Designing a minibinder against a DUF1643 domain

How does a small protein grip a surface made largely of short side chains and loop backbone? That is the problem posed by this site on a DUF1643 domain-containing protein from Alphaproteobacteria, where an alanine-rich helix lies beside loops dotted with glycine, proline and leucine.

The target sequence is: MRAVFSACGTYRYRLERDAPDETSGGPVAFVMLNPSTADADRDDPTIRRVRILARGFGFGPIVVANLYALRASDPRALAAHPDPVGPQNAAHLAALAREGRDVVCAWGVHADPARAAATIALLGRAGARLWHLGLTKAGAPRHPLYVPRDVPLTPLSPA

The starting design, a helical minibinder of 80 residues, is: SSAFLRFFRNTRFSKAQLDYFERYGKGYARYQKRELRRKIREAQKNGKSPEEIRRYEIRIAQYDQMRRDFRRVLKEYKKQ

Structure prediction before any mutation:
Amino acid sequence: MRAVFSACGTYRYRLERDAPDETSGGPVAFVMLNPSTADADRDDPTIRRVRILARGFGFGPIVVANLYALRASDPRALAAHPDPVGPQNAAHLAALAREGRDVVCAWGVHADPARAAATIALLGRAGARLWHLGLTKAGAPRHPLYVPRDVPLTPLSPA
Amino acid sequence: SSAFLRFFRNTRFSKAQLDYFERYGKGYARYQKRELRRKIREAQKNGKSPEEIRRYEIRIAQYDQMRRDFRRVLKEYKKQ
């Protein structure tokens, strides 16, 4: 399964990518702000960067999820929508944390602290180890497009 | 937010996690307000309507309230 959408297509809860050729590394999840244009068969610039980073860290299979499951190119649409998180997002986040222990938090400066804290709590309760690619001045985990390809993987906080 | 409070209360956080949440809440509010103040200055320079400027000012107050609310939630958690 390469992508999980809501029946109406409004939400993308999960995106999967296979391990790079000949890798034996374990799975990793990346949790970002919200989905954009990538789907089951097509990568966007963010997913291409995630694949590069995961390979550099030595991970195999990749799962991508988000704080908000609402598909939108413009983050301002999140504030306008009555339910940008999506009714099944918590369940999908918990599942990916149980499937693989390592989760890279990478949602950027636009995620409000309550949503971020709720997601960190959910992932940690499900057993995930949380990482980041660097923090902004505001303390938010940096988005994959705004870090060097060789950025170190850093623990978000002791789990 | 009531869903957030319920979920938050059912989770054990380390001291390091609570310290991180406090820093993030503070940093987020500061960042968002700084960006809005920049937009106010640009709007004033470009002769934008007083109503547009007032909408930015209202958003600043909303971030102040969000920060106070988030900090209250963290304090309530620590009392448990």

Every structure and outcome here is a computational prediction, and none comes from a laboratory measurement. Each candidate is made from the best design so far, the incumbent, and compared with it. Mutations are always in the binder, and residues numbered above 80 always belong to the target.

What happens with A3E+Q32K, in the binder's first and second helices? This candidate is expected to be a stronger binder and becomes the incumbent. Q32 only grazes the target's V109, whereas the longer K32 donates a hydrogen bond to H110, against which the binder's Y28 now also rests. Position 3 has no lasting contact before or after. The lysine looks the likelier contributor, but the mutations are not tested separately.

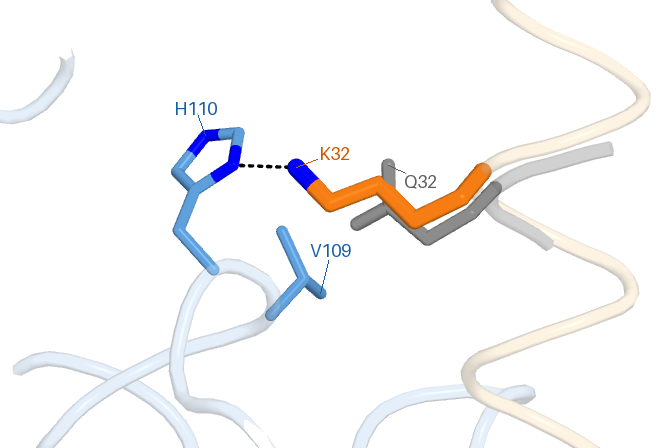
Q32K is shown near target V109 and H110, with the old side chain in gray, the new one in orange and target residues in blue. Here and below, any dashes link polar atoms that lie close in one sampled model; only those that persist from model to model count as bonds in the text.

How does F70L, in the third helix, fare? A much weaker binder is expected. F70 lies against the target's P113 and A114, while leucine finds no steady contact, and the hydrogen bond from K32 disappears too. Leucine is also hydrophobic, so the ring's reach and flat face probably matter.

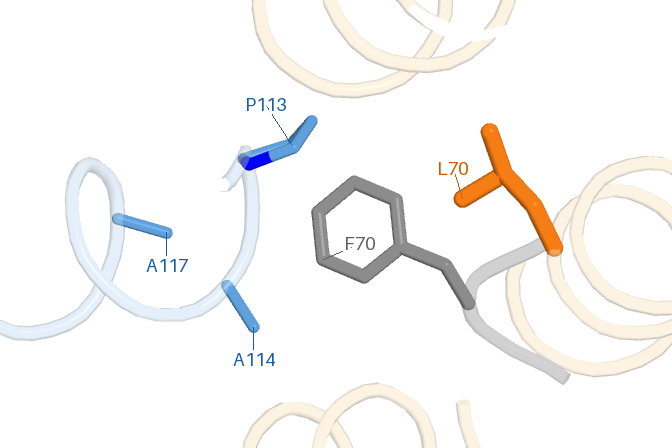
F70L is shown with target P113, A114 and A117.

What if Y24M+Y28L replaces two tyrosines on the second helix? The result is expected to be a far weaker binder, and it cannot be placed reliably on the target. In the incumbent, Y24 hydrogen-bonds to W107 and the backbone of A111, while Y28 covers H110 through P113. Neither replacement offers a ring or a hydroxyl, though the cost cannot be divided between them.

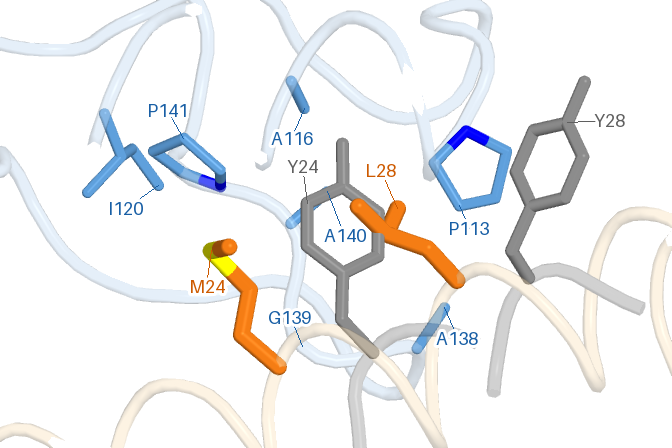
Y24M+Y28L is shown with target residues including P113, A116 and A140.

Where does F21H+R30E, also on the second helix, lead? It gives what is expected to be a much weaker binder. H21 meets the target's A117 and I120 just as F21 does, and position 30 makes no steady contact either way, but K32 loses its hydrogen bond. A polar ring may suit this nonpolar patch poorly, and the charge reversal could also contribute.

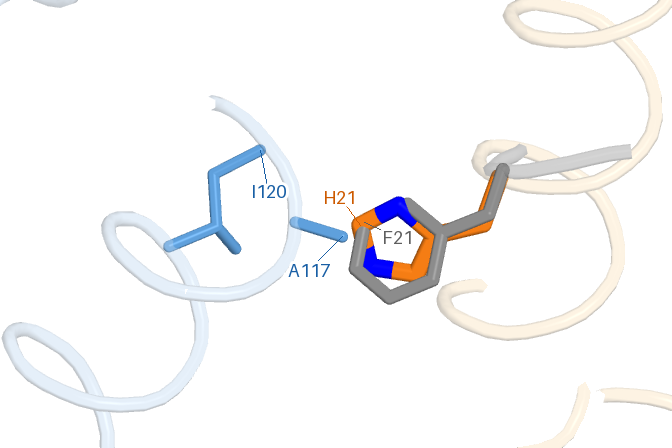
F21H is shown beside target A117 and I120.

What does Y20M do, early in the second helix? The candidate is expected to be a stronger binder, so M20 is carried forward. Tyrosine hydrogen-bonds to the backbone of G139 and touches L156. Methionine gives up that bond and settles among L135, P141 and L156, while the binder's F13 and Q17 gain contact with I120, and S14 with P158. A flexible, nonpolar chain seems to fit this hollow better and let its neighbours close in.

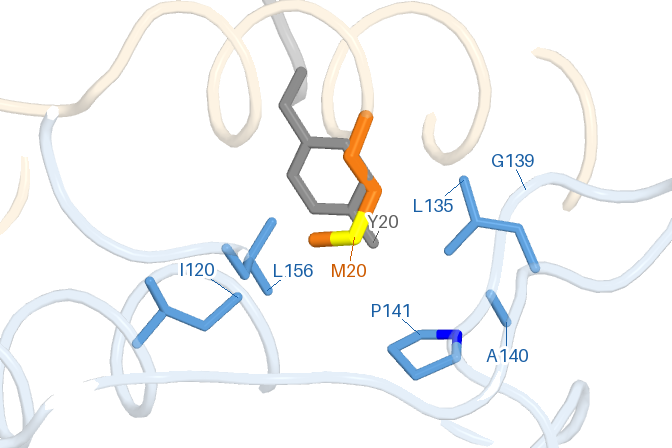
Y20M is shown with target residues including L135, G139, P141 and L156.

What comes of F4Q+F13Y, in the first helix and the loop after it? Predicted binding is far weaker, with no dependable arrangement of the complex. In the incumbent, F4 covers A114, A117 and A118, and F13 covers I120 and A121. Both mutations bring polar groups to a nonpolar helix face, a plausible cost for either one.

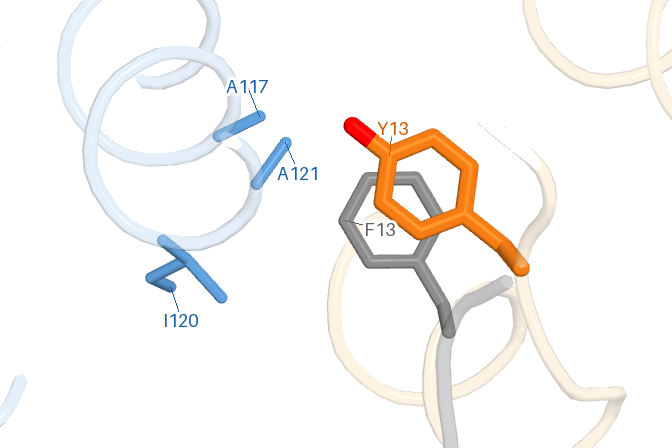
F13Y is shown with target A117, I120 and A121.

How about T11I+M20K, in that loop and the second helix? This is expected to be a much weaker binder, and its position on the target is uncertain. The incumbent's T11 rests on A121, and M20 sits among leucines and a proline. Burying a lysine's charge there is probably costly, although the isoleucine may share the blame.

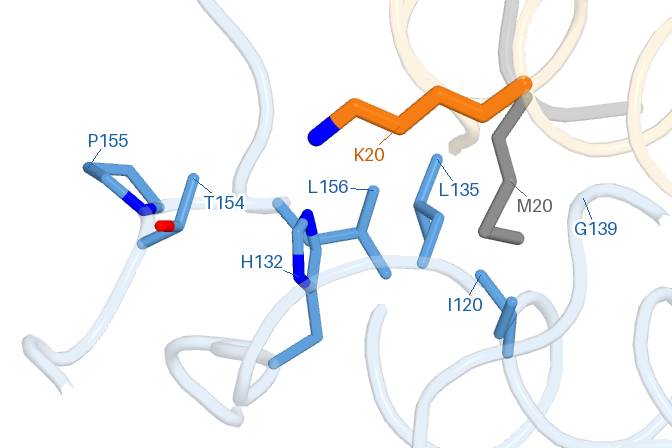
M20K is laid onto the earlier design's pose, near target residues including I120, L135 and L156.

What follows when R23Q removes a charge from the second helix? Binding is expected to be about the same, and the incumbent stays. Arginine touches L135 and G139, while glutamine keeps only G139, and Y24 slips away from P141. Neither the charge nor these particular contacts appears decisive.

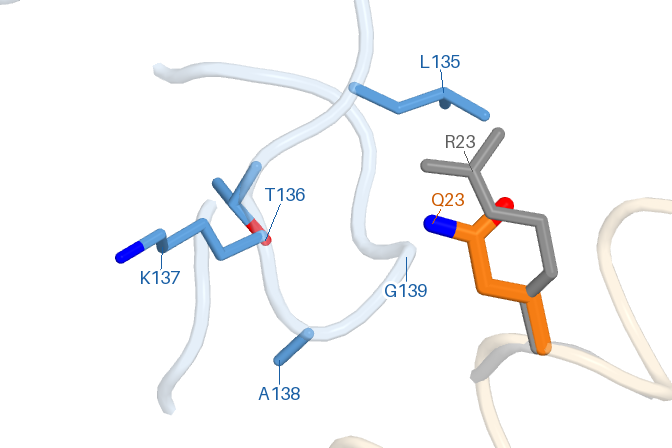
R23Q is shown beside the target stretch from L135 to G139.

What does an added hydroxyl do in F70Y, on the third helix? The candidate is expected to be a far weaker binder. F70 touches P113, A114 and A117 in this incumbent, but tyrosine retains only P113, and the binder's F4, F7 and F13 lose contacts as well. Together with F70L, this suggests a close fit that needs a ring and has little room for a polar tip.

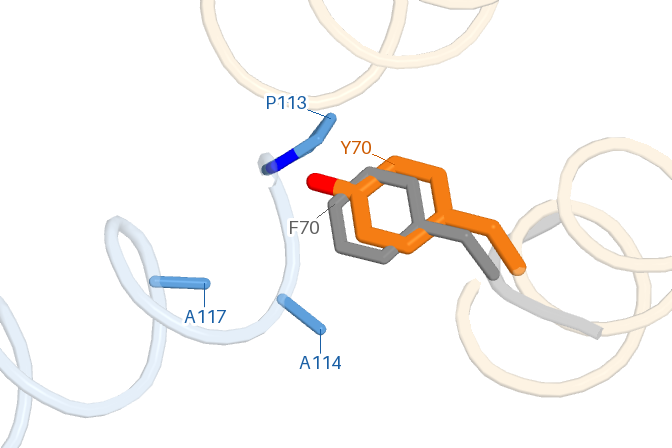
F70Y is shown with target P113, A114 and A117.

How does the second helix respond to A16R+Y24F? A far weaker binder is expected, with no trustworthy placement. A16 only brushes P155 and L156, where a bulky arginine might crowd the target. Phenylalanine, meanwhile, cannot make the hydrogen bonds that Y24 forms with W107 and A111. Either change could be responsible.

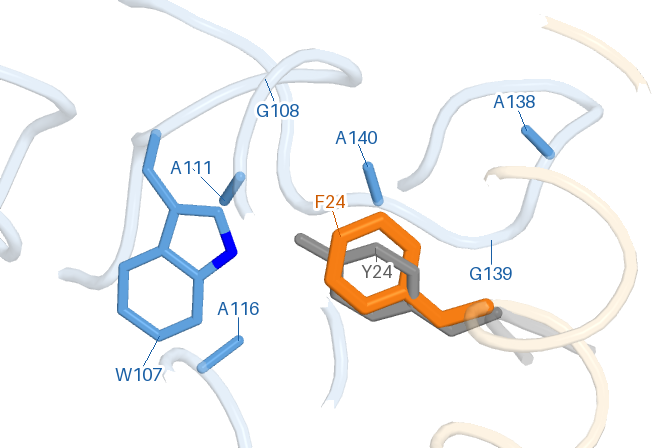
Y24F is shown with target residues including W107, A111 and A116.

What about Y28N, further along the same helix? This one is expected to be a weaker binder. Asparagine forms hydrogen bonds to the backbone of V109 and A111 and still touches P113, but it gives up the tyrosine's broad coverage of H110, A111 and D112. The new bonds apparently do not repay that loss, perhaps because they merely replace bonds to water.

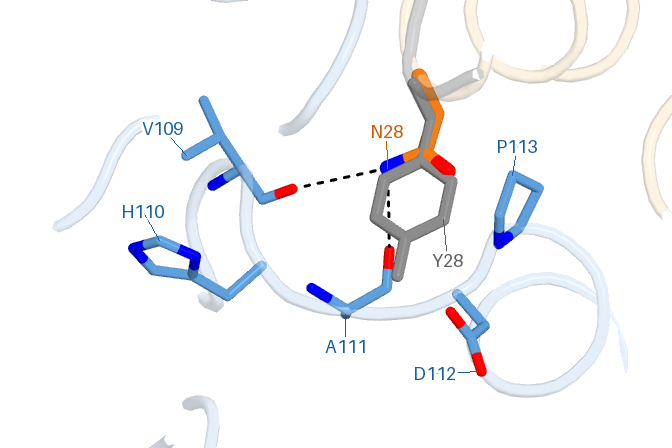
Y28N is shown along the target stretch from V109 to P113.

What results from F7L+Y24F, spanning the first two helices? The pair is expected to make a weaker binder. F7 touches A121 and R125, whereas leucine lies on A117, A118 and A121. F24 stays against P113, G139 and A140 without the tyrosine's hydrogen bonds, and F4 and F70 lose some packing. The missing hydroxyl is a reasonable suspect, though its effect is not isolated.

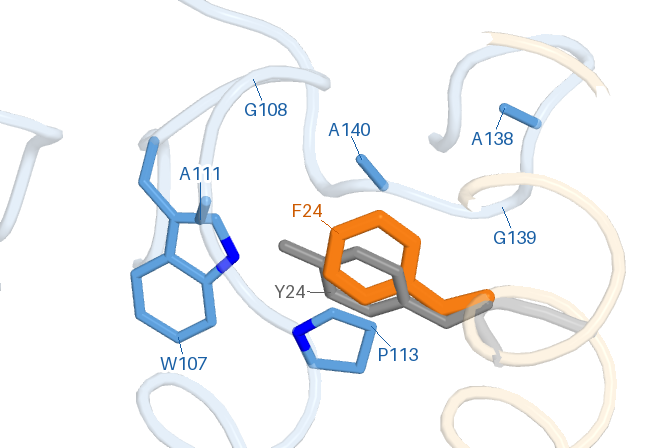
Y24F is shown with target residues including W107, A111 and P113.

And Y24S+F70Y, across the second and third helices? Here the expectation is a much weaker binder. Serine only skims P113, A138 and G139, seemingly too short to make the tyrosine's hydrogen bonds. Y70 again holds only P113. Because F70Y is very damaging alone, this candidate says little about the serine's own cost.

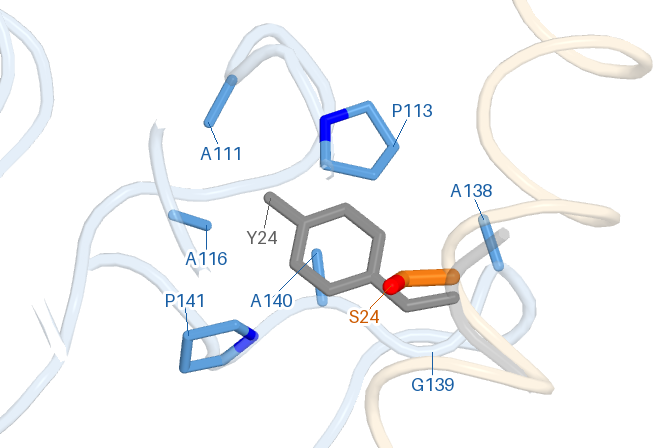
Y24S is shown with target residues including P113, A138 and G139.

What does G27I+M66K bring to those same helices? It is expected to be a far weaker binder. Both original residues scarcely reach the target, whereas I27 presses on A138 and K66 forms a salt bridge with D112. Elsewhere, however, F13 and Q17 lose I120, and M20 loses L135. Added bulk in place of glycine may lever the helix away from its hydrophobic contacts.

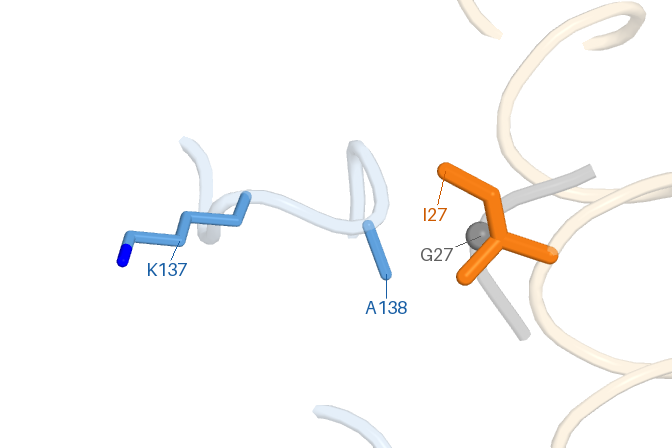
G27I is shown beside target K137 and A138.

How does Y28Q+F70V, again on the second and third helices, turn out? Much weaker binding is predicted, and no reliable complex emerges. The incumbent's Y28 and F70 both lean on the target's P113. Removing both rings probably uncovers that proline, consistent with the setbacks from single mutations at each position.

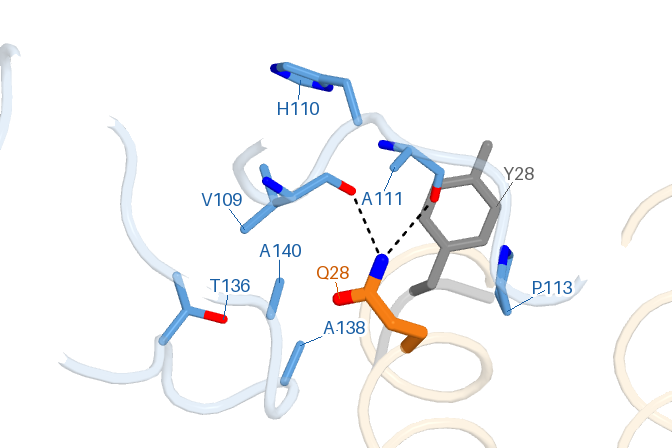
Y28Q is shown with target residues including H110, A111 and P113.

What happens with F7A+M66K, in the first and third helices? This candidate is expected to be a stronger binder and replaces the incumbent. K66 again pairs with D112. A7 gives up the phenylalanine's packing on A121 and R125 and only grazes the target helix, while E3 now forms a salt bridge with R115 and touches A118. F4 loses A118, and F70 loses A117. The smaller residue may let the first helix shift toward a useful charge pair, but neither mutation can be credited alone. The result also points to G27I as the likelier problem in G27I+M66K.

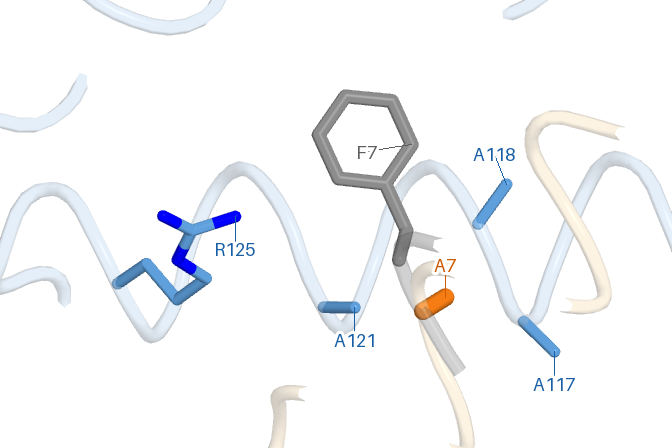
F7A is shown with target A117, A118, A121 and R125.

The best design overall carries A3E+F7A+Y20M+Q32K+M66K. It is expected to be a much stronger binder than the starting design, and its interface is predicted with confidence.

Its sequence is: SSEFLRAFRNTRFSKAQLDMFERYGKGYARYKKRELRRKIREAQKNGKSPEEIRRYEIRIAQYDQKRRDFRRVLKEYKKQ

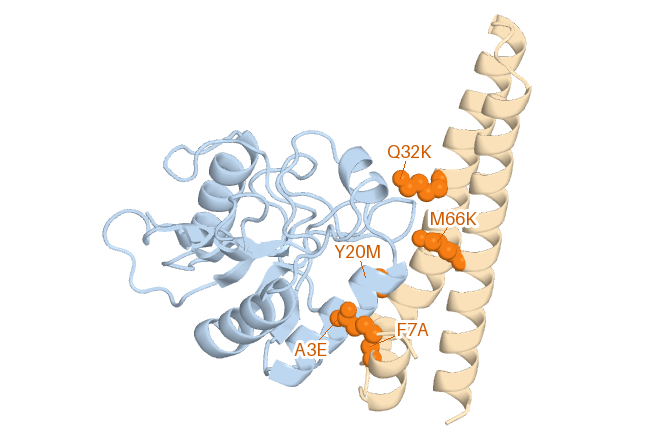
The whole final complex is shown with the target in pale blue, the binder in pale orange and the side chains that differ from the start as orange spheres.

What, then, does this target want from a binder? The predictions favor aromatic rings around the target's P113: phenylalanine at binder position 70, tyrosine at 28, and probably tyrosine at 24, whose hydroxyl reaches W107 and A111 but which is never mutated alone. They favor flexible, nonpolar methionine at 20, against L135, P141 and L156. Paired mutations also suggest keeping F4, F13 and F21 on the alanine-rich helix, while position 7 can be small.

Around this core, the favored design matches charges, E3 with R115 and K66 with D112. The role of K32 is less certain, since its early hydrogen bond is absent from the final model. The predictions argue against shrinking the central rings, adding a hydroxyl at 70 or trading the broad packing at 28 for hydrogen bonds, and, more tentatively, against polar or charged groups on the nonpolar patches and extra bulk at 16 or 27.